# Fitting a helical minibinder to an O-methyltransferase

How can a pair of helices hold a surface that mixes exposed strands, polar loops and acidic side chains? Burying nonpolar atoms is generally favorable, but each polar group stripped of water needs a new partner. This site on an O-methyltransferase family protein poses that problem for a 63-residue minibinder. All structures and outcomes here are computed rather than measured.

Target sequence: MAFDSISETIDPHQGIVAASTALGFAMNADVLTASLLRTLARSKPGGTFLELGTGTGLSTAWLLDGMDQHSTLISVDNDPACQAIAEQFLGHDERLTLVCQDGTEWIEANPGAFDFIFADTWAGKYLQLDETLAMLKLGGLYVIDDMLPQPNWPDGHDTKAEQLVAHLENRDDIVLTKLAWSTGLIIATKKD

Starting binder: MSIYKELREPLLEIEPELVRAWQETDDKEVKKALKKLIAIVGAINMELKELEEEEEEEEEEEQ

Predicted starting complex, target first:
Amino acid sequence: MAFDSISETIDPHQGIVAASTALGFAMNADVLTASLLRTLARSKPGGTFLELGTGTGLSTAWLLDGMDQHSTLISVDNDPACQAIAEQFLGHDERLTLVCQDGTEWIEANPGAFDFIFADTWAGKYLQLDETLAMLKLGGLYVIDDMLPQPNWPDGHDTKAEQLVAHLENRDDIVLTKLAWSTGLIIATKKD
Amino acid sequence: MSIYKELREPLLEIEPELVRAWQETDDKEVKKALKKLIAIVGAINMELKELEEEEEEEEEEEQ
């Protein structure tokens, strides 16, 4: 029995993957990460969700599948070609708003409050981490992926990942767990 | 200040207000309109940002 095997899928998954391939976009979250996001999203009934880094909408689709009918998701990406694919497959979902904007500018301008933040880009992860965590409601979840070495990491990226982990572990307003799931994840919860 | 930057400033100010209104309203038609408006604002903002960056590159090349 393999625990790192996902047999379930969701309706838009294959279409988004095919469109991503046609665009040449290779940075979708894998299905292991997507499944975890869906499960965690279900824990926030009526929740306000933020995704930094829409890509073509793969993780977005799995987040939506986990969310209930009263939840909302804002998903931000600066790439209009990628967002057009997400709009094609997911734009009908009234719980979702796609924002085409630079992530660092969005974080600076949007002092919202969220129950769940998935940071899948540099903004909200390696940039403006403190500002992003300040948007997290008490008891809210901050989730990041790609925390274990990957073949496509540029030189020095492992140092940036280690520094990010050290920063998060040194905070006194969150508790976190590092997971060897998929590409390496961190799940953090705002406690103060 | 670049004209593109001046045009972007009010878009950056209004966008969080539109998003908050979208999250808070339970009127389906208002929510649908706000979702479209947010998309329009984002597209305009990204186009103006690209034009601002091109203007800066041209000024540096003319040095």
């Amino acid at each position: 029995m393999a625990f790192d095997s996902i047999s379930e899928t969701i309706d838009p998954h294959q279409g988004i993957v095919a469109a991503s391939t046609a665009l040449g976009f290779a940075m979708n979250a894998d299905v292991l990460t997507a499944s975890l996001l869906r499960t965690l999203a279900r824990s926030k009934p009526g929740g306000t969700f933020l995704e930094l880094g829409t890509g073509t909408g793969l993780s977005t689709a799995w987040l939506l599948d986990g969310m209930d009918q009263h939840s909302t998701l804002i998903s931000v990406d600066n790439d209009p070609a990628c967002q057009a694919i997400a709009e094609q497959f997911l734009g009908h979902d009234e719980r979702l708003t796609l924002v085409c904007q630079d992530g660092t500018e969005w974080i600076e301008a949007n002092p919202g409050a969220f129950d769940f933040i998935f940071a899948d880009t540099w903004a909200g992860k390696y940039l403006q981490l403190d500002e992003t965590l300040a948007m997290l409601k008490l008891g809210g979840l901050y989730v990041i992926d790609d925390m274990l070495p990957q073949p496509n990491w540029p030189d020095g990226h492992d140092t940036k990942a280690e520094q990010l982990v050290a920063h998060l572990e040194n905070r006194d307003d969150i508790v976190l767990t590092k997971l060897a799931w998929s590409t390496g994840l961190i799940i953090a919860t705002k406690k103060d | 200040m670049s004209i593109y930057k001046e045009l972007r400033e009010p878009l950056l100010e209004i966008e969080p207000e539109l998003v908050r209104a979208w999250q808070e309203t339970d009127d389906k038609e208002v929510k649908k309109a706000l979702k479209k408006l947010i998309a329009i604002v984002g597209a305009i903002n990204m186009e103006l940002k690209e034009l601002e960056e091109e203007e800066e590159e041209e000024e540096e090349e003319e040095q």

Each step is compared with the baseline, the best design so far.

## 1. R8E+N45Y

Would R8E+N45Y strengthen the binder's grip? No, the predicted grip is far weaker.

In the baseline, Arg8 on binder helix 1 forms a salt bridge with target Glu105, while Asn45 on helix 2 grazes target Gln101 and Glu105. The variant cannot be placed reliably. Putting an acid opposite another acid is a plausible cause, though the bulky tyrosine may contribute.

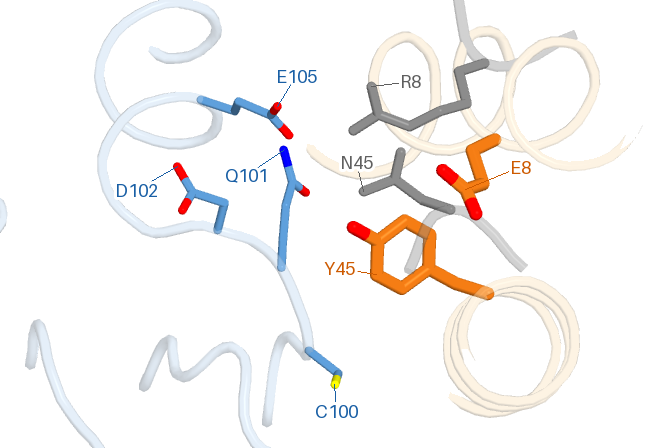
R8E+N45Y near target Gln101, Asp102 and Glu105, with old side chains gray, new ones orange and target residues blue. Each close-up shows one of several predicted models, with close polar atoms joined by dashes; the text goes by what most predictions agree on, which may be fewer bonds.

## 2. R8N+K35N

Is R8N+K35N beneficial, detrimental or neutral? It is predicted to be strongly detrimental.

Lys35, on binder helix 2, hydrogen-bonds to the backbone of target Gly91, Asp93 and Leu96, an arrangement suited to its charged amino group. Short, neutral asparagines probably reproduce neither this nor the binder's Arg8 salt bridge, and no dependable complex emerges.

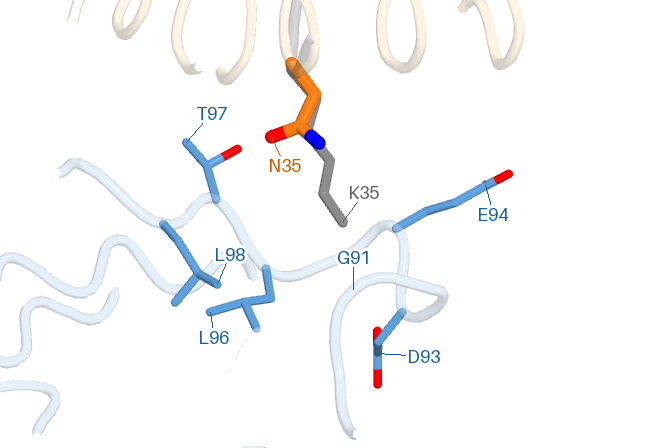
K35N, overlaid on the baseline pose, near target Gly91, Asp93 and Leu96.

## 3. L12F+N45D

Say we build in L12F+N45D: gain, loss or no real change? A large loss in predicted binding.

Leu12 on binder helix 1 and Asn45 on helix 2 both lie at the fringe of target Gln101 and Glu105. Such light contacts do not explain why the variant's placement becomes uncertain. The ring might crowd the site, or the aspartate might repel target Glu105.

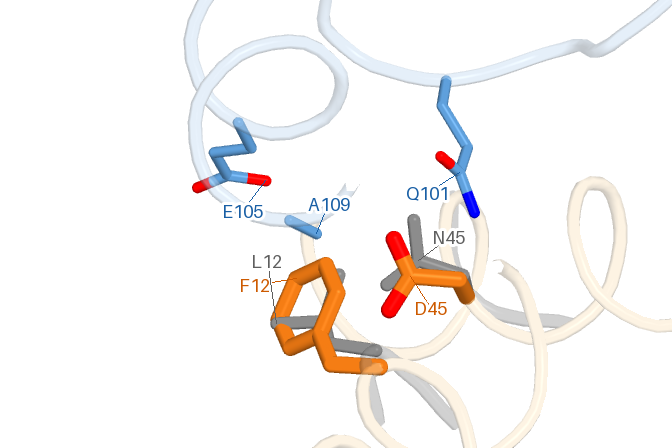
L12F+N45D beside target Gln101, Glu105 and Ala109.

## 4. P16A+K32R+A39L

Does the P16A+K32R+A39L variant lose affinity? No, it gains predicted affinity and becomes the baseline.

Binder Pro16 rests against target Ala109 and Asn110. Alanine makes less contact but may steady helix 1 by restoring a backbone hydrogen bond. On binder helix 2, two previously unengaged positions find partners: Arg32 forms a salt bridge with target Glu94, and Leu39 meets the nonpolar target Leu98. Binder Leu12 also packs against target Gln101, to which binder Glu15 now hydrogen-bonds. No single substitution can take the credit.

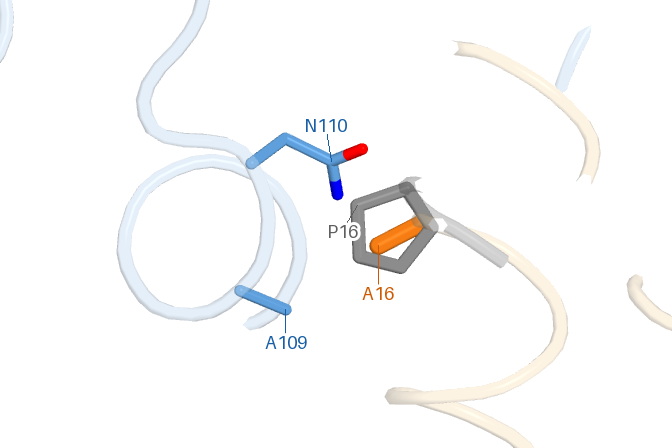
P16A beside target Ala109 and Asn110.

## 5. Q23L+K28R

Does Q23L+K28R represent an improvement? Yes, modelled binding improves, and both substitutions carry forward.

On binder helix 1, Leu23 lies against target Ile74 as glutamine does, but offers a better hydrophobic match. On helix 2, Arg28 makes a salt bridge to target Glu94, where lysine has no lasting partner. Either change could account for the gain.

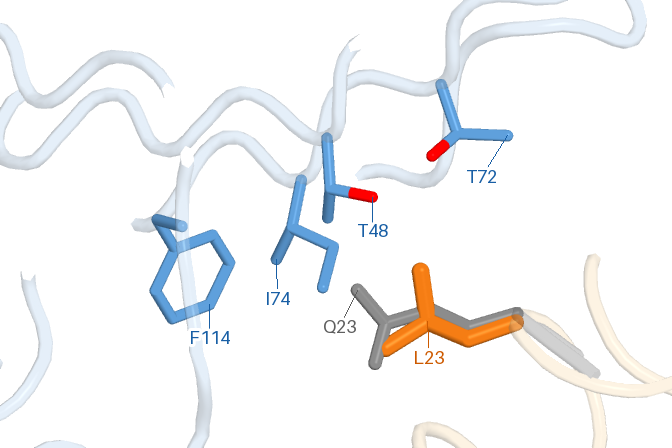
Q23L among target Thr48, Thr72, Ile74 and Phe114.

## 6. K31R+K35L

Would K31R+K35L tighten the hold on the target? No, the computed hold is much weaker.

Binder Lys31, on helix 2, only brushes target Thr72 and Glu94, whereas binder Lys35 bonds to the target backbone. The variant has no trustworthy placement. A leucine side chain cannot donate hydrogen bonds, making K35L the likelier cause, in line with step 2.

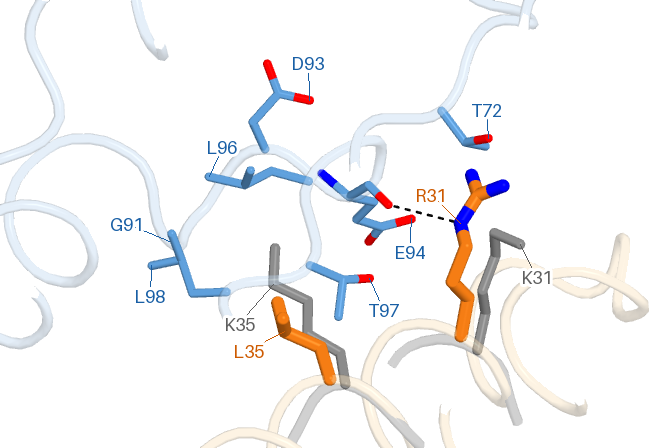
K31R+K35L near target Thr72, Gly91, Asp93, Glu94 and Leu96.

## 7. R32N+G42Y+A43Y

Which describes R32N+G42Y+A43Y: beneficial, detrimental or neutral? Detrimental, by a wide predicted margin.

Along binder helix 2 in this baseline, Arg32 skims target Glu94, Gly42 skims target Cys100, and Ala43 has no regular partner. The variant finds no convincing fit. Glycine may let the helix approach the target strand closely, leaving too little room for two tyrosines.

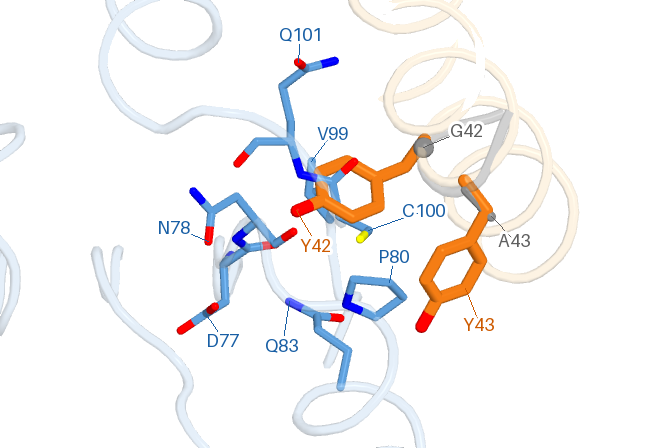
G42Y+A43Y, overlaid on the baseline pose, near target Asn78, Pro80, Val99 and Cys100.

## 8. L23V+R28Y+L39E

Suppose we introduce L23V+R28Y+L39E: does binding rise, fall or hold? It falls steeply in the prediction.

Binder Val23 contacts target Thr48 instead of Ile74. Binder Tyr28 gives up the salt bridge to target Glu94. Binder position 39, previously in light contact with target Glu87 and Leu98, now puts a negative charge near that glutamate. All three changes plausibly hurt, despite new packing between binder Ile38 and target Thr97.

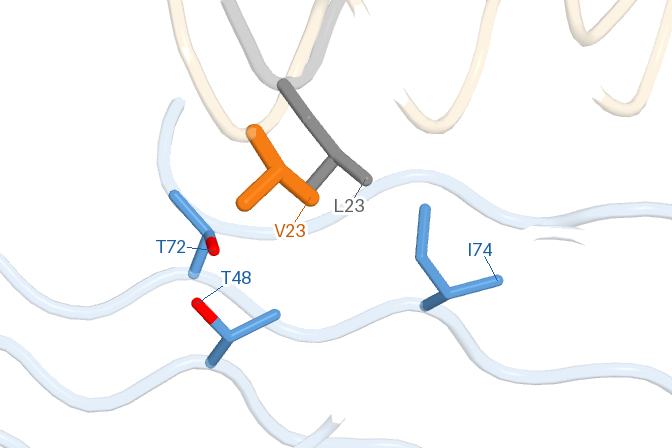
L23V beside target Thr48, Thr72 and Ile74.

## 9. R8Y+L12N+L23Y

Does the R8Y+L12N+L23Y variant lose affinity? Yes, predicted affinity drops sharply.

These substitutions alter contacts along binder helix 1: Arg8 with target Glu105, Leu12 with target Gln101, and Leu23 with target Ile74. Lost charge pairing, lost nonpolar surface and added bulk could each matter, but the resulting complex is too uncertain to interpret.

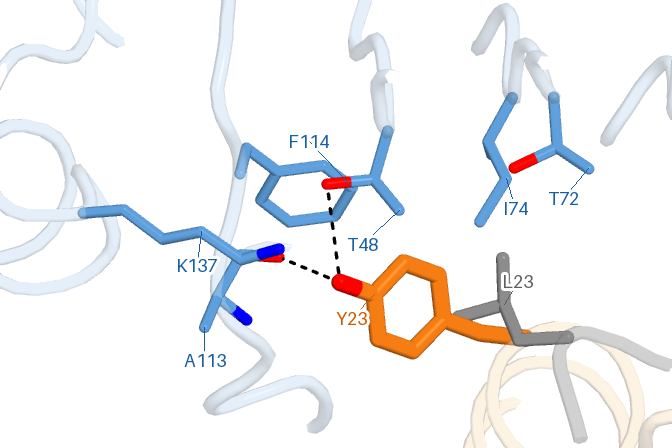
L23Y among target Thr48, Thr72, Ile74 and Phe114.

## 10. E15K+G42I

Is E15K+G42I an improvement? No, it is a major predicted regression.

In the baseline, Glu15 on binder helix 1 hydrogen-bonds to target Gln101, and binder Gly42 sits by target Cys100. No reliable arrangement emerges afterward. Lysine replaces a hydrogen-bond acceptor with a donor, while isoleucine may crowd the strand, as suspected for tyrosine in step 7.

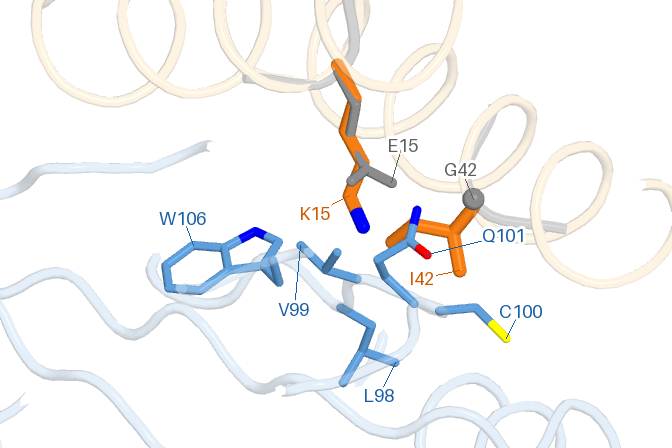
E15K+G42I, overlaid on the baseline pose, near target Val99, Cys100, Gln101 and Trp106.

## 11. L12E+L39A

Would L12E+L39A strengthen binding? No, binding is expected to weaken greatly.

Binder Leu12 packs against target Gln101, and a glutamate here could be repelled by nearby target Glu105. Alanine at binder position 39 probably falls short of target Glu87 and Leu98, which leucine just reaches. The variant's position is unresolved, so both explanations remain tentative.

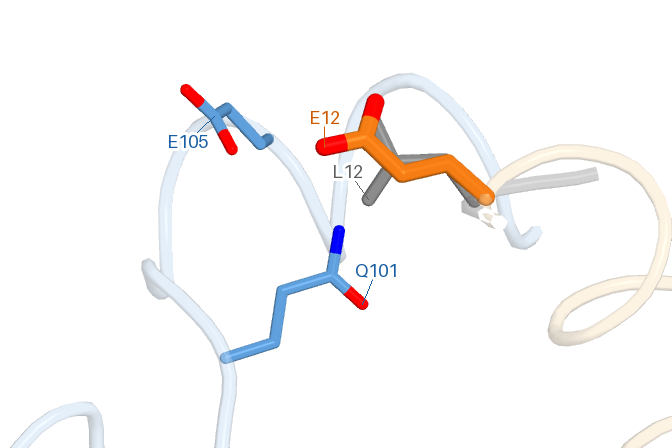
L12E beside target Gln101 and Glu105.

## 12. W22N+K35Y

Is W22N+K35Y helpful, harmful or neutral? Very harmful to predicted binding.

Trp22 on binder helix 1 spreads across target Thr72, Leu73, Ile74, Arg95, Leu96 and Thr97. Asparagine offers far less surface, and tyrosine is unlikely to reproduce the bonds from binder Lys35 to the target backbone. With both replaced, no credible binding geometry remains.

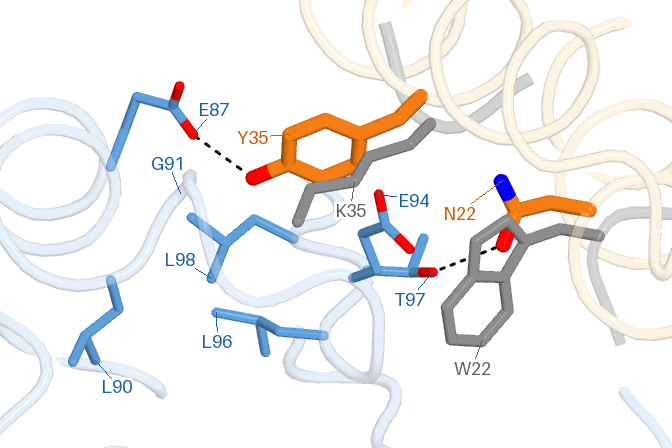
W22N+K35Y near target Gly91, Glu94, Leu96 and Thr97.

## 13. L12I+A43I

Say we make L12I+A43I: gain, loss or no real change? A predicted gain, and this becomes the baseline.

Binder position 12 stays hydrophobic but shifts its packing from target Gln101 to Glu105. Binder Ile43 reaches target Cys100, which alanine does not, and binder Leu39 settles against target Leu98. Added nonpolar contact may explain the pair's benefit. It also suggests that position 43 has room to grow, despite step 7.

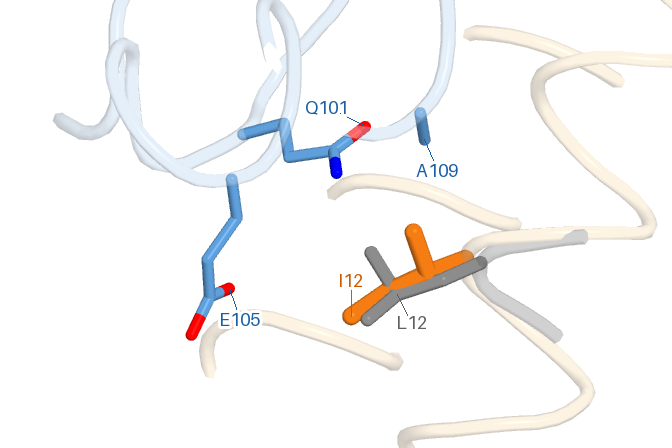
L12I beside target Gln101, Glu105 and Ala109.

## 14. L39Y+M46V

Does the L39Y+M46V variant lose affinity? No, predicted affinity is roughly preserved, and the baseline stays.

Binder Tyr39 covers target Glu87 and Leu98, as leucine does. Farther along helix 2, Met46 contacts target Asn78, Cys100 and Gln101. Valine keeps only the cysteine but adds target Pro80, which binder Ile43 now meets too. One packing arrangement seems to substitute for another.

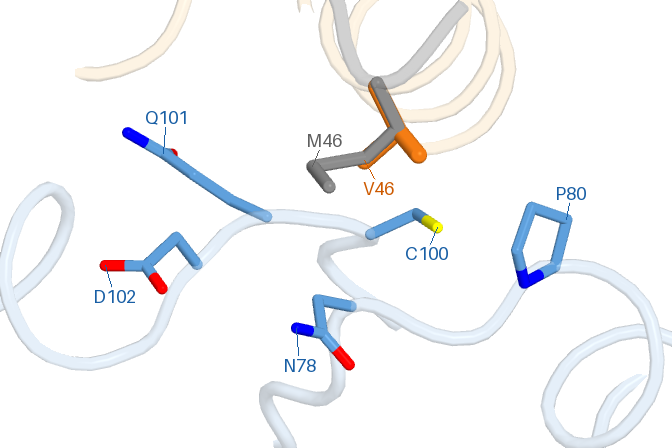
M46V among target Asn78, Pro80, Cys100 and Gln101.

## 15. A16S+R32N

Does A16S+R32N improve binding? No, modelled binding is neither better nor worse, and neither substitution is kept.

Binder Ala16 scarcely meets the target, whereas serine hydrogen-bonds to target Asn110 and the backbone of Ala109. Meanwhile, binder Asn32 loses arginine's salt bridge to target Glu94. These effects may cancel, or both may be small.

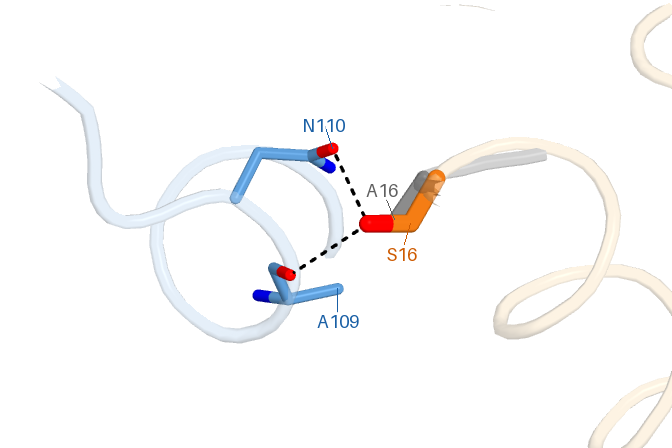
A16S beside target Ala109 and Asn110.

## 16. I12Y+W22T+K49Y

Would I12Y+W22T+K49Y give a firmer grip? No, the predicted grip weakens severely.

Binder Tyr12 packs against target Gln101 as well as Glu105, but Thr22 reduces tryptophan's broad footprint to a glancing contact with target Thr97. On binder helix 2, Tyr49 forfeits lysine's salt bridges to target Asp102 and Glu105.

The changes spread: binder Val19 and Leu23 leave target Ile74, and binder Lys35 loses its bond to target Gly91. Binder Ile38, Leu39 and Ile43 pick up target Thr97, Gln83 and Pro80, respectively, suggesting a shifted fit that fails to compensate.

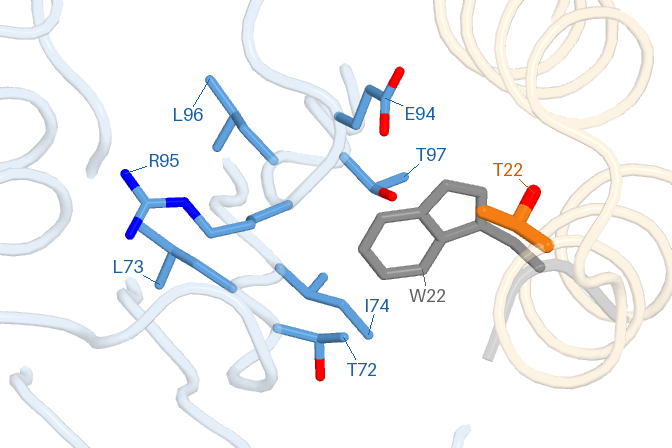
W22T near target Thr72, Ile74, Arg95, Leu96 and Thr97.

## 17. R28I+M46Q

Is R28I+M46Q beneficial, detrimental or neutral? About neutral in the prediction, so the baseline stands.

Binder Ile28 replaces a salt bridge to target Glu94 with packing, and binder Arg32 also leans on that glutamate. Binder Gln46 retains methionine's partners and adds a hydrogen bond to the backbone of target Asp102, perhaps offsetting the lost charge pair.

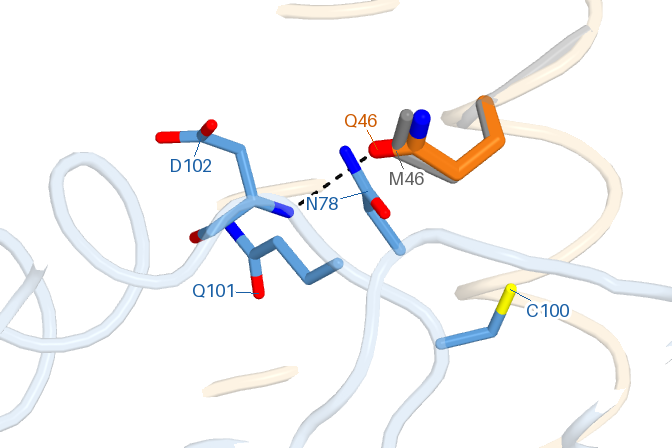
M46Q among target Asn78, Cys100, Gln101 and Asp102.

## The resulting design

The best design comes from step 13 and carries L12I+P16A+Q23L+K28R+K32R+A39L+A43I. Its predicted binding is far better than the starting binder's, and its interface is modelled with confidence.

Final binder: MSIYKELREPLIEIEAELVRAWLETDDREVKRALKKLILIVGIINMELKELEEEEEEEEEEEQ

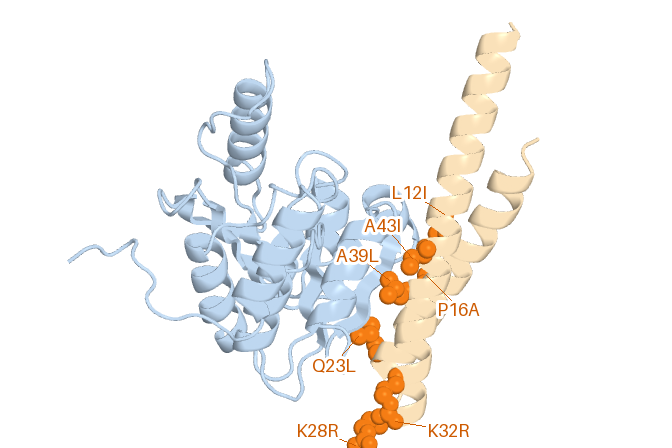
The final complex, with the target pale blue, the binder pale orange and side chains that differ from the start as orange spheres.

## What this target wants

Because every step combines substitutions, preferences at individual positions are inferences.

The predictions favor nonpolar cover for the target strands. On binder helix 1, that means a broad aromatic Trp22, aliphatic Val19 and Leu23 against target Ile74, and Ile12 farther along by target Glu105. On binder helix 2, Ile38, Leu39, Ile43 and Met46 cover target Leu98 through Gln101.

Around that core, they favor long, positive binder side chains: Lys35 for the target backbone at Gly91, Asp93 and Leu96, Arg8 for target Glu105, and Lys49 for target Asp102 and Glu105. Binder Arg28 and Arg32 both pair with target Glu94, though each appears replaceable while the other remains. Binder Ser16, Tyr39 and Val46 or Gln46 are also tolerated in the combinations tried.

The predictions disfavor designs that remove binder Arg8, Trp22 or Lys35, add bulk at Gly42, or place acids at binder positions 8, 12, 39 or 45, close to the target's own glutamates.